The starting design is a 125-residue nanobody that sits against the strands and an adjoining loop of a Terrabacteria group N-acetyltransferase, possibly one domain of a larger protein.

Target: MEYTYLDHELYIMKEEHHYLLHVTFPLYDTGVVNINHTFVDPSLRGQGVASKMMHETMKFLQSKDLKVVATCPYAVVWLKKHKEYQSMIRQDLMDHLGTECVI

Starting design: QVQLQESGGGLVQAGGSLRLSCAASGRTVSDYDMGWFRQAPGKEREFVATITKISGRTYYTDSVKGRFTISRDNAKNTVYLQMNSLKPDDTAVYYCAATDGYIPYLDRAEEYQYWGQGTQVTVSS

In silico complex, binder last:
Amino acid sequence: MEYTYLDHELYIMKEEHHYLLHVTFPLYDTGVVNINHTFVDPSLRGQGVASKMMHETMKFLQSKDLKVVATCPYAVVWLKKHKEYQSMIRQDLMDHLGTECVI
Amino acid sequence: QVQLQESGGGLVQAGGSLRLSCAASGRTVSDYDMGWFRQAPGKEREFVATITKISGRTYYTDSVKGRFTISRDNAKNTVYLQMNSLKPDDTAVYYCAATDGYIPYLDRAEEYQYWGQGTQVTVSS
């Protein structure tokens, strides 16, 4: 399967209308995106696909020299476990987001 | 939370053109996946076109590809459906729909939370 990469999202669609994989990362601040949603079609569940998708996302953002915050719960947990991307994370900004996400 | 108002429907001869408008109030149209659906008498509501939030990608049902164009004007907070080369089979009530939730199926009416009242399009032969 081959990903489509856009400025603020990455996805694989089955046909024209059905996402198999989808990540959105709208602009949060200059040079900083917020990974705010991830989706994996239930048919792909249990194959490590979500983690592969996150690696693909982080490599893409890295190639664009972008920094990251996350509000998507899966992405937050995943980034804590994957220290290889720590230099891309704006932890100072995520501390404020963590407060807002609690509410 | 968003309110939708369609306009621009009417009677038009086959081969003609019409532009439908869907004016939104309350919230910005770019925060929503927006779609047009239509329903002819005695038929189920069917997908016509969608424009996605964030990147503004567009998708169309096969029978309207190349003839209809969905677009978004953020300054006017309005989504349009430009309908060209109209056919009698395009006769229907056209509905504007929106959702701010995540939808994995852009062409399914049940995914959309907010709906306009509909505008009648009638194409005479």
């Amino acid at each position: 399967m081959e990903y489509t990469y856009l400025d603020h999202e990455l996805y694989i669609m089955k046909e024209e209308h059905h996402y198999l994989l989808h990540v959105t990362f709208p602009l949060y601040d200059t040079g900083v995106v917020n990974i705010n949603h991830t989706f994996v079609d239930p048919s792909l569940r249990g194959q490590g696909v979500a983690s592969k998708m996150m690696h693909e996302t982080m490599k893409f953002l890295q190639s664009k020299d972008l920094k990251v915050v996350a509000t998507c719960p899966y992405a937050v947990v995943w980034l804590k476990k994957h220290k290889e991307y720590q230099s891309m994370i704006r932890q100072d900004l995520m501390d404020h987001l963590g407060t807002e996400c609690v509410i | 939370q968003v309110q939708l108002q369609e306009s621009g429907g009417g009677l038009v001869q086959a081969g003609g053109s019409l532009r439908l408008s869907c004016a939104a109030s309350g919230r910005t149209v770019s925060d929503y996946d927006m779609g047009w659906f239509r329903q002819a008498p005695g038929k189920e509501r069917e997908f016509v076109a969608t424009i996605t939030k964030i990147s503004g990608r567009t998708y169309y049902t096969d029978s309207v590809k190349g003839r209809f164009t969905i677009s978004r004007d953020n300054a006017k907070n309005t989504v349009y459906l430009q309908m060209n080369s109209l056919k009698p089979d395009d006769t229907a009530v056209y509905y504007c729909a929106a959702t701010d939730g995540y939808i994995p199926y852009l062409d399914r009416a049940e995914e959309y939370q907010y709906w306009g009242q509909g505008t009648q399009v009638t194409v005479s032969s």

Residues are numbered sequentially along each chain, not by an antibody convention. All structures and effects of substitutions are inferred from computation, not measured.

In CDR2, R57 forms a salt bridge with target E9, hydrogen-bonds to target Y19 and lies against target L6 and Y11. Binder S55 also hydrogen-bonds to that glutamate, while binder Y59 covers target M13, E16 and H17. In CDR3, P104 and L106 pair through their backbones with target Y19 and H17, and Y102 nestles among target Y19, H22, H37 and F39. From the framework, F47 meets target H17 and K65 forms a salt bridge with target E16.

The S55V/I103F variant is predicted to bind much less strongly than the starting design. Valine lacks the hydroxyl that binder S55 offers target E9, and phenylalanine adds bulk where binder I103 only grazes target Y19. The variant has no reliable placement, and either change could be responsible.

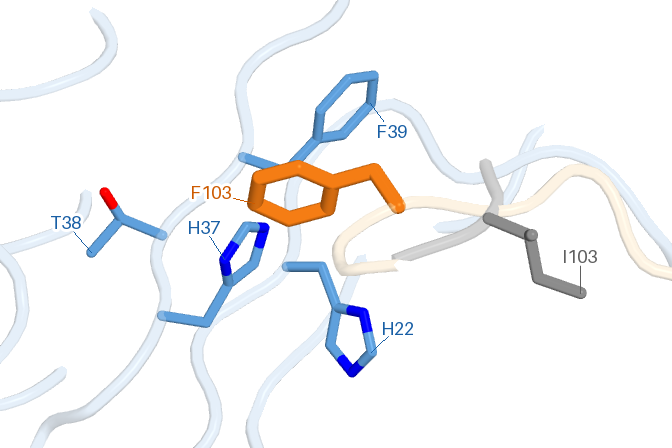
I103F near target H22, H37 and F39, overlaid on the earlier pose, with the old side chain gray, the new one orange and target residues blue. Only one of the repeated predictions is pictured each time, with dashes for its possible hydrogen bonds; the discussion ignores those that don't recur across predictions.

S55K/Y59S/P104N appears, in the model, to impair binding. Lysine could in principle pair with target E9, but serine gives up the broad ring of binder Y59, and asparagine puts a polar group where proline meets target F39. The pose is too uncertain to show which matters.

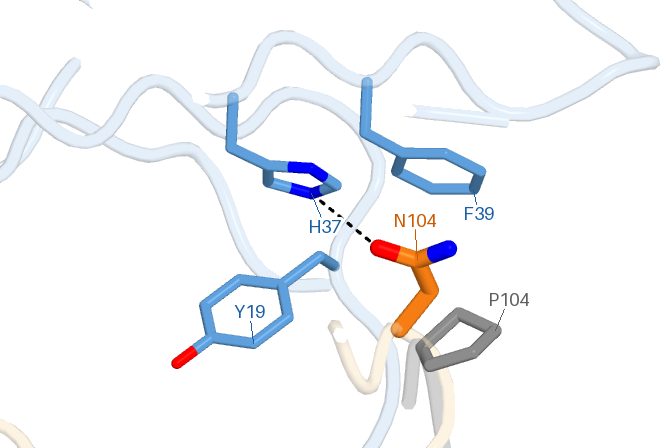
P104N beside target Y19, H37 and F39.

Y59H/P104V leaves the predicted hold on the target far looser. Histidine offers target M13, E16 and H17 a smaller ring, and valine, though nonpolar, lacks proline's backbone constraint. Either might unsettle the fit, but no dependable pose emerges.

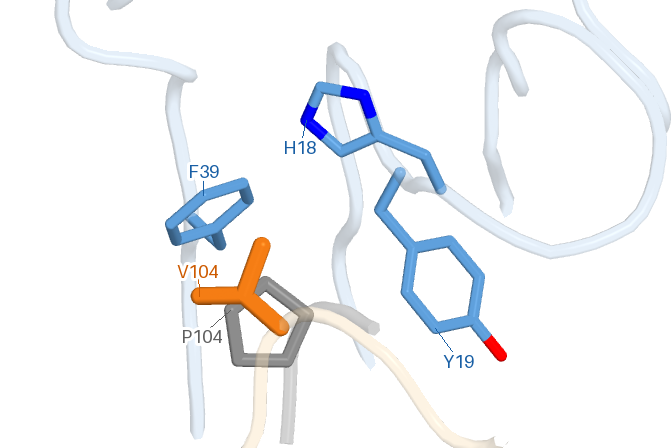
P104V near target H18, Y19 and F39, overlaid on the earlier pose.

Y32L/G101D/Q113D is worth a look, because it improves predicted binding. None of these CDR1 and CDR3 positions makes steady target contact before or after. Elsewhere, binder Y60 gains a backbone hydrogen bond to target H17, while binder I54 loses contact with target T24 and binder Y102 with target Y19. A shift in loop shape is plausible, though no single substitution can be credited. All three are carried forward in the running best.

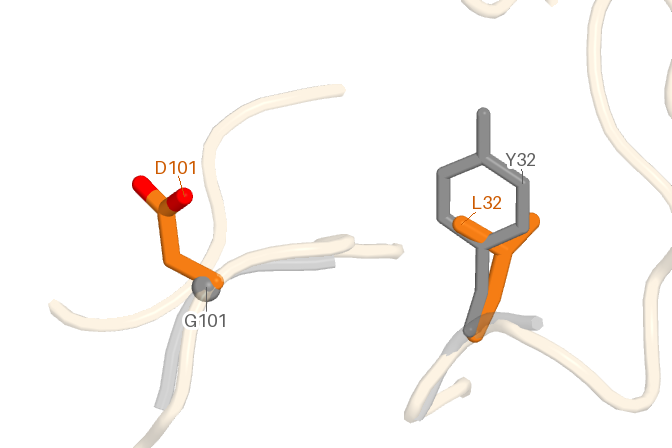
G101D and Y32L, with no target residue close enough to draw.

If the binder takes on T52R/P104T, its engagement with the target will likely be severely impaired. Binder T52, in CDR2, only brushes target Y19, and a long, charged arginine may be hard to accommodate there. Threonine also brings a hydroxyl to the nonpolar contact with target F39. The model cannot place this variant with confidence.

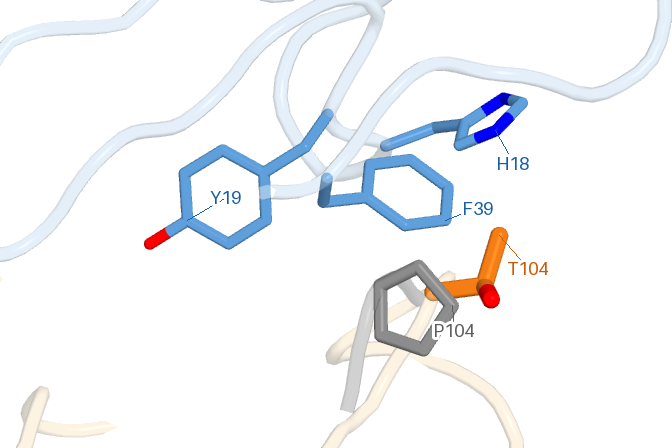
P104T near target H18, Y19 and F39, overlaid on the earlier pose.

Against the running best, R57I/Y102T/I103M loses heavily on predicted affinity. Isoleucine cannot supply arginine's salt bridge to target E9 or its hydrogen bond to target Y19. Threonine probably falls short of target H22 and F39, which the tyrosine reaches. With no settled pose, these effects cannot be separated from that of methionine.

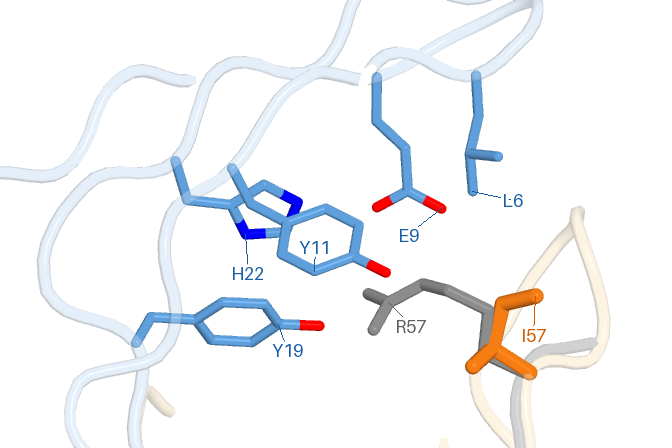
R57I among target L6, E9, Y11 and Y19, overlaid on the earlier pose.

The T52Q/R57L variant is expected to bind far less strongly than the running best. Glutamine lengthens a side chain at the fringe of target Y19. Leucine keeps some of arginine's hydrocarbon character but offers target E9 no charge, a plausible cost, although the variant's position is unresolved.

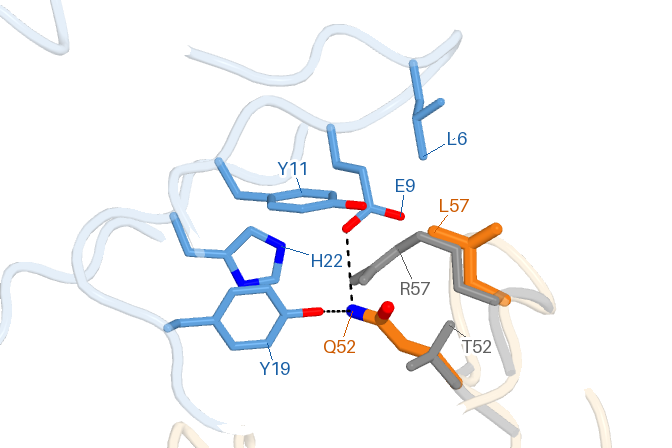
R57L and T52Q near target L6, E9, Y11 and Y19.

R57E/Y102N/P104F appears to impair modelled binding greatly. Glutamate would face a like charge at target E9, asparagine removes the ring beside target H22, and phenylalanine may crowd target F39. These remain inferences, since no convincing complex forms.

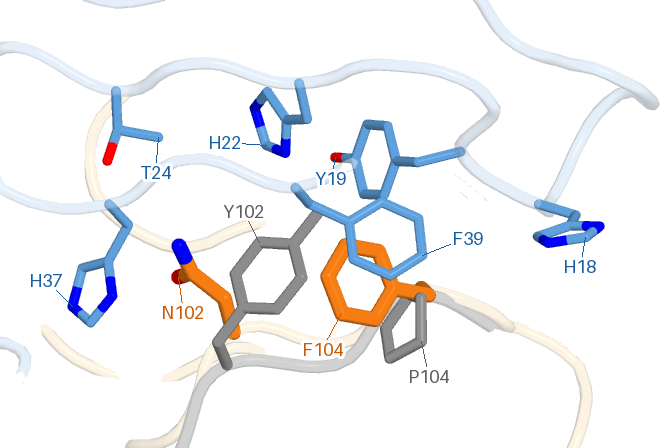
P104F and Y102N near target Y19, H22, H37 and F39, overlaid on the earlier pose.

P104I/L106H leaves the computed hold much looser. Both binder positions pair with the target's backbone, and their side chains rest on target F39 and Y19, respectively. A branched isoleucine and a more polar histidine may disturb that arrangement, though the pose is too doubtful to tell.

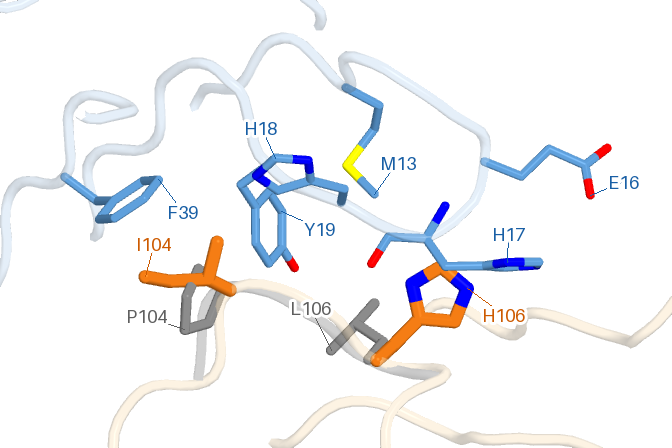
P104I and L106H near target H17, Y19 and F39, overlaid on the earlier pose.

Y102H/I103S/P104M is worth a look, because it impairs predicted binding. Binder M104 keeps the backbone bond to target Y19 and the contact with target F39, so proline is not essential for either. Binder S103 still skims target Y19. Binder H102, however, leaves target H22 and F39 to touch and hydrogen-bond with target H37, an exchange that may account for some of the loss.

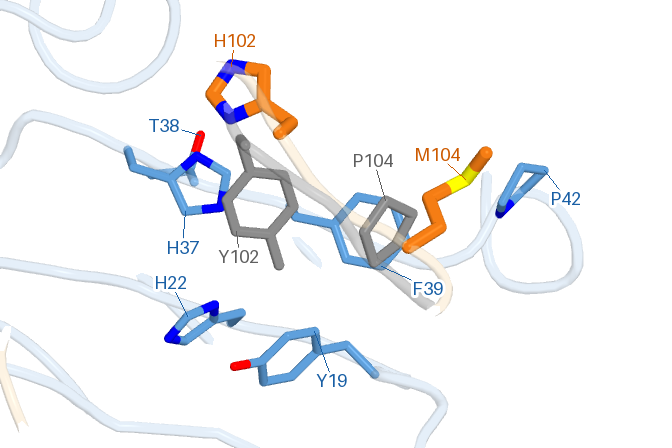
P104M and Y102H beside target Y19, H22, H37 and F39.

If the binder takes on Y102F/L106G, its engagement will likely be sharply impaired. Phenylalanine keeps the ring but lacks a hydroxyl for target H22. Glycine removes the side chain lying on target Y19 and probably loosens the paired backbone. No trustworthy pose distinguishes the two effects.

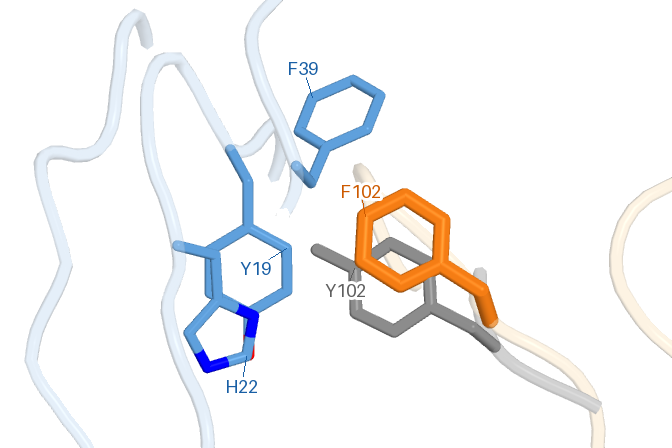
Y102F near target Y19, H22 and F39, overlaid on the earlier pose.

Against the running best, I103T loses by a wide margin on predicted affinity. This single substitution leaves the binder without a dependable placement, although isoleucine has only a glancing contact with target Y19. The contacts do not explain the result. The residue may support the shape of CDR3, but the earlier variant containing serine here kept its pose, so polarity alone is an incomplete explanation.

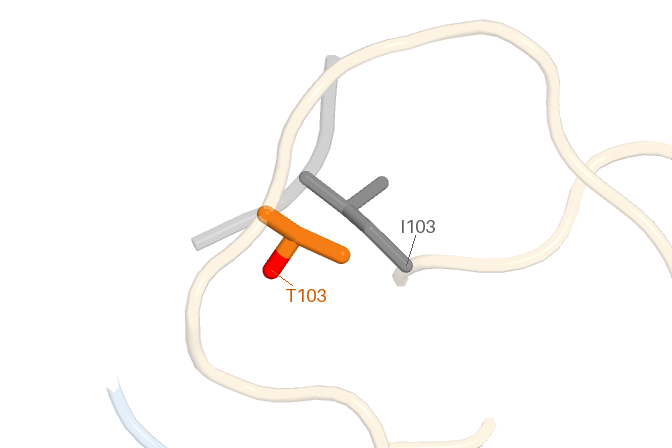
I103T overlaid on the earlier pose, with no target residue close enough to draw.

The R57K/L106I variant is predicted to bind much less strongly than the running best. Binder I106 preserves leucine's contacts, but binder K57 touches only target L6, losing E9, Y11 and Y19. Binder I54 gains contacts with target H8 and T24, and binder Y59 a hydrogen bond to target Y19, evidently without compensating. This suggests that arginine's reach and flat, multiply bonding end matter beyond its charge.

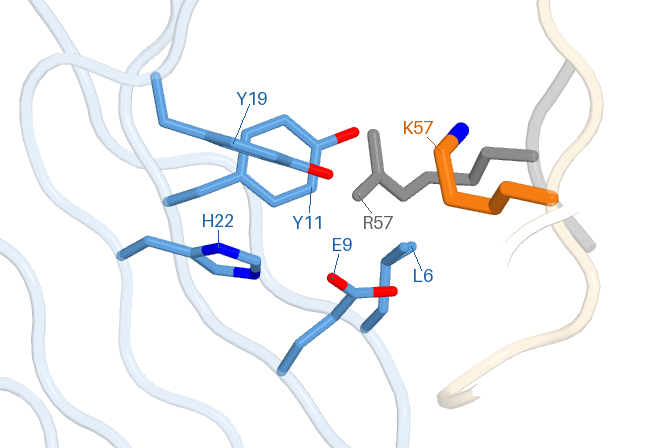
R57K among target L6, E9, Y11 and Y19.

A109P appears, in the model, to improve binding. Neither alanine nor proline makes steady target contact from this CDR3 position. Proline restricts the backbone and may steady the nearby binding segment, though the contacts offer no direct explanation. A109P joins the running best.

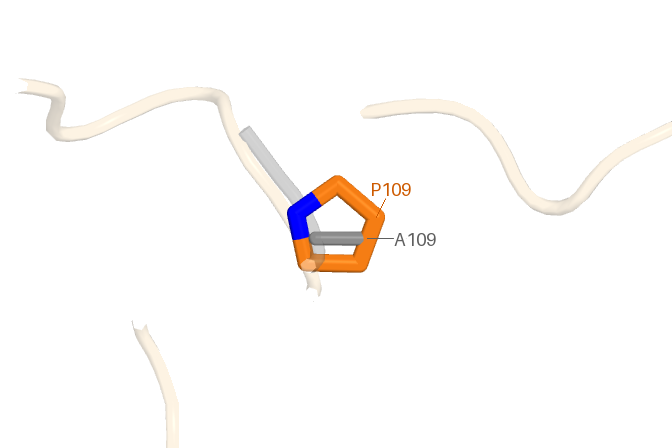
A109P, with no target residue close enough to draw.

P104I/Y105L/D107S leaves the predicted hold far looser. Besides replacing proline, it removes the binder's aromatic ring from target H18 and the carboxylate that hydrogen-bonds to target H17. Leucine and serine may suit these histidines less well, but the variant cannot be positioned reliably.

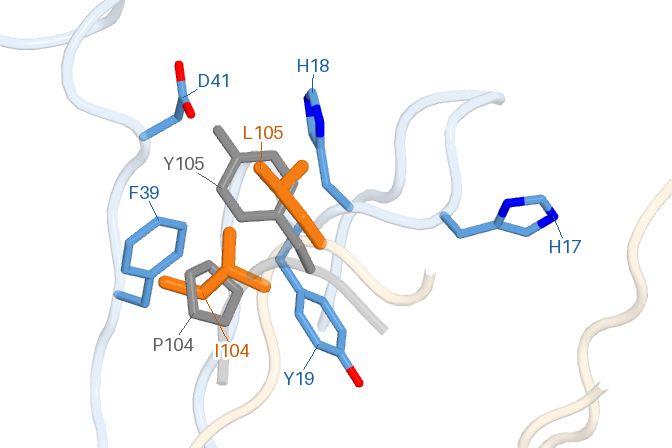
P104I and Y105L near target H17, H18, Y19 and F39, overlaid on the earlier pose.

V29I/K53L is worth a look, because it improves predicted binding. Neither position, in CDR1 and CDR2 respectively, touches the target steadily before or after. Neighboring binder I54, however, gains contacts with target E9 and P26, and binder L106 now also rests against target H17. The pair may seat the loops better, and both substitutions are carried forward.

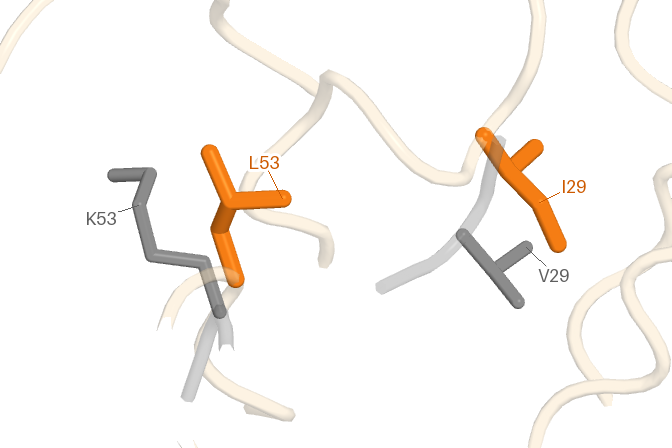
V29I and K53L, with no target residue close enough to draw.

If the binder takes on P104M/Y105Q/D107N, its engagement will likely be greatly impaired. Glutamine removes the ring against target H18, and asparagine neutralizes binder D107, which by now hydrogen-bonds to that histidine. Methionine preserved proline's contacts earlier, so the other two changes are suspect, but no credible pose confirms this.

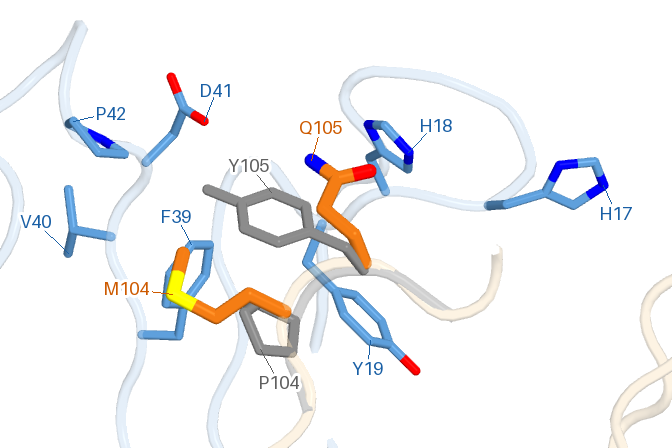
P104M and Y105Q near target H17, H18, Y19 and F39, overlaid on the earlier pose.

The best design overall carries V29I/Y32L/K53L/G101D/A109P/Q113D. It is predicted to bind far better than the starting design, with moderate confidence in the modelled interface.

Final design: QVQLQESGGGLVQAGGSLRLSCAASGRTISDLDMGWFRQAPGKEREFVATITLISGRTYYTDSVKGRFTISRDNAKNTVYLQMNSLKPDDTAVYYCAATDDYIPYLDRPEEYDYWGQGTQVTVSS

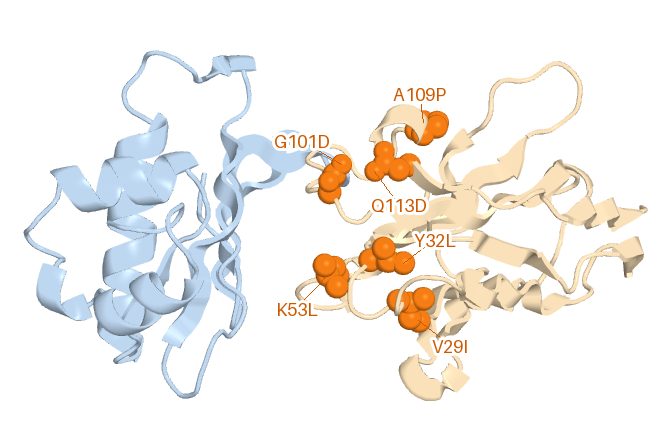
The final complex, with the target pale blue, the binder pale orange and side chains that differ from the start as orange spheres.

For this target, the predictions favor a binder with arginine at 57 to span target L6, E9, Y11 and Y19, and tyrosine at 102 to bond with target H22 and lie against H37 and F39. They favor backbone pairing with target Y19 and H17, supported by binder P104 and L106, with an aromatic Y105 and acidic D107 at the target's histidines. Binder I54 supplies a nonpolar contact, S55 a hydroxyl for target E9, and Y59 and K65 a ring and a positive charge for target E16, which also has the like-charged binder D62 nearby.

Most of these preferences come from combined substitutions and are tentative. The clearest thing to avoid is threonine in place of binder I103, and every variant that alters a direct contact fares worse. The predicted gains come from keeping those side chains and adjusting loop positions that make no steady contact with the target.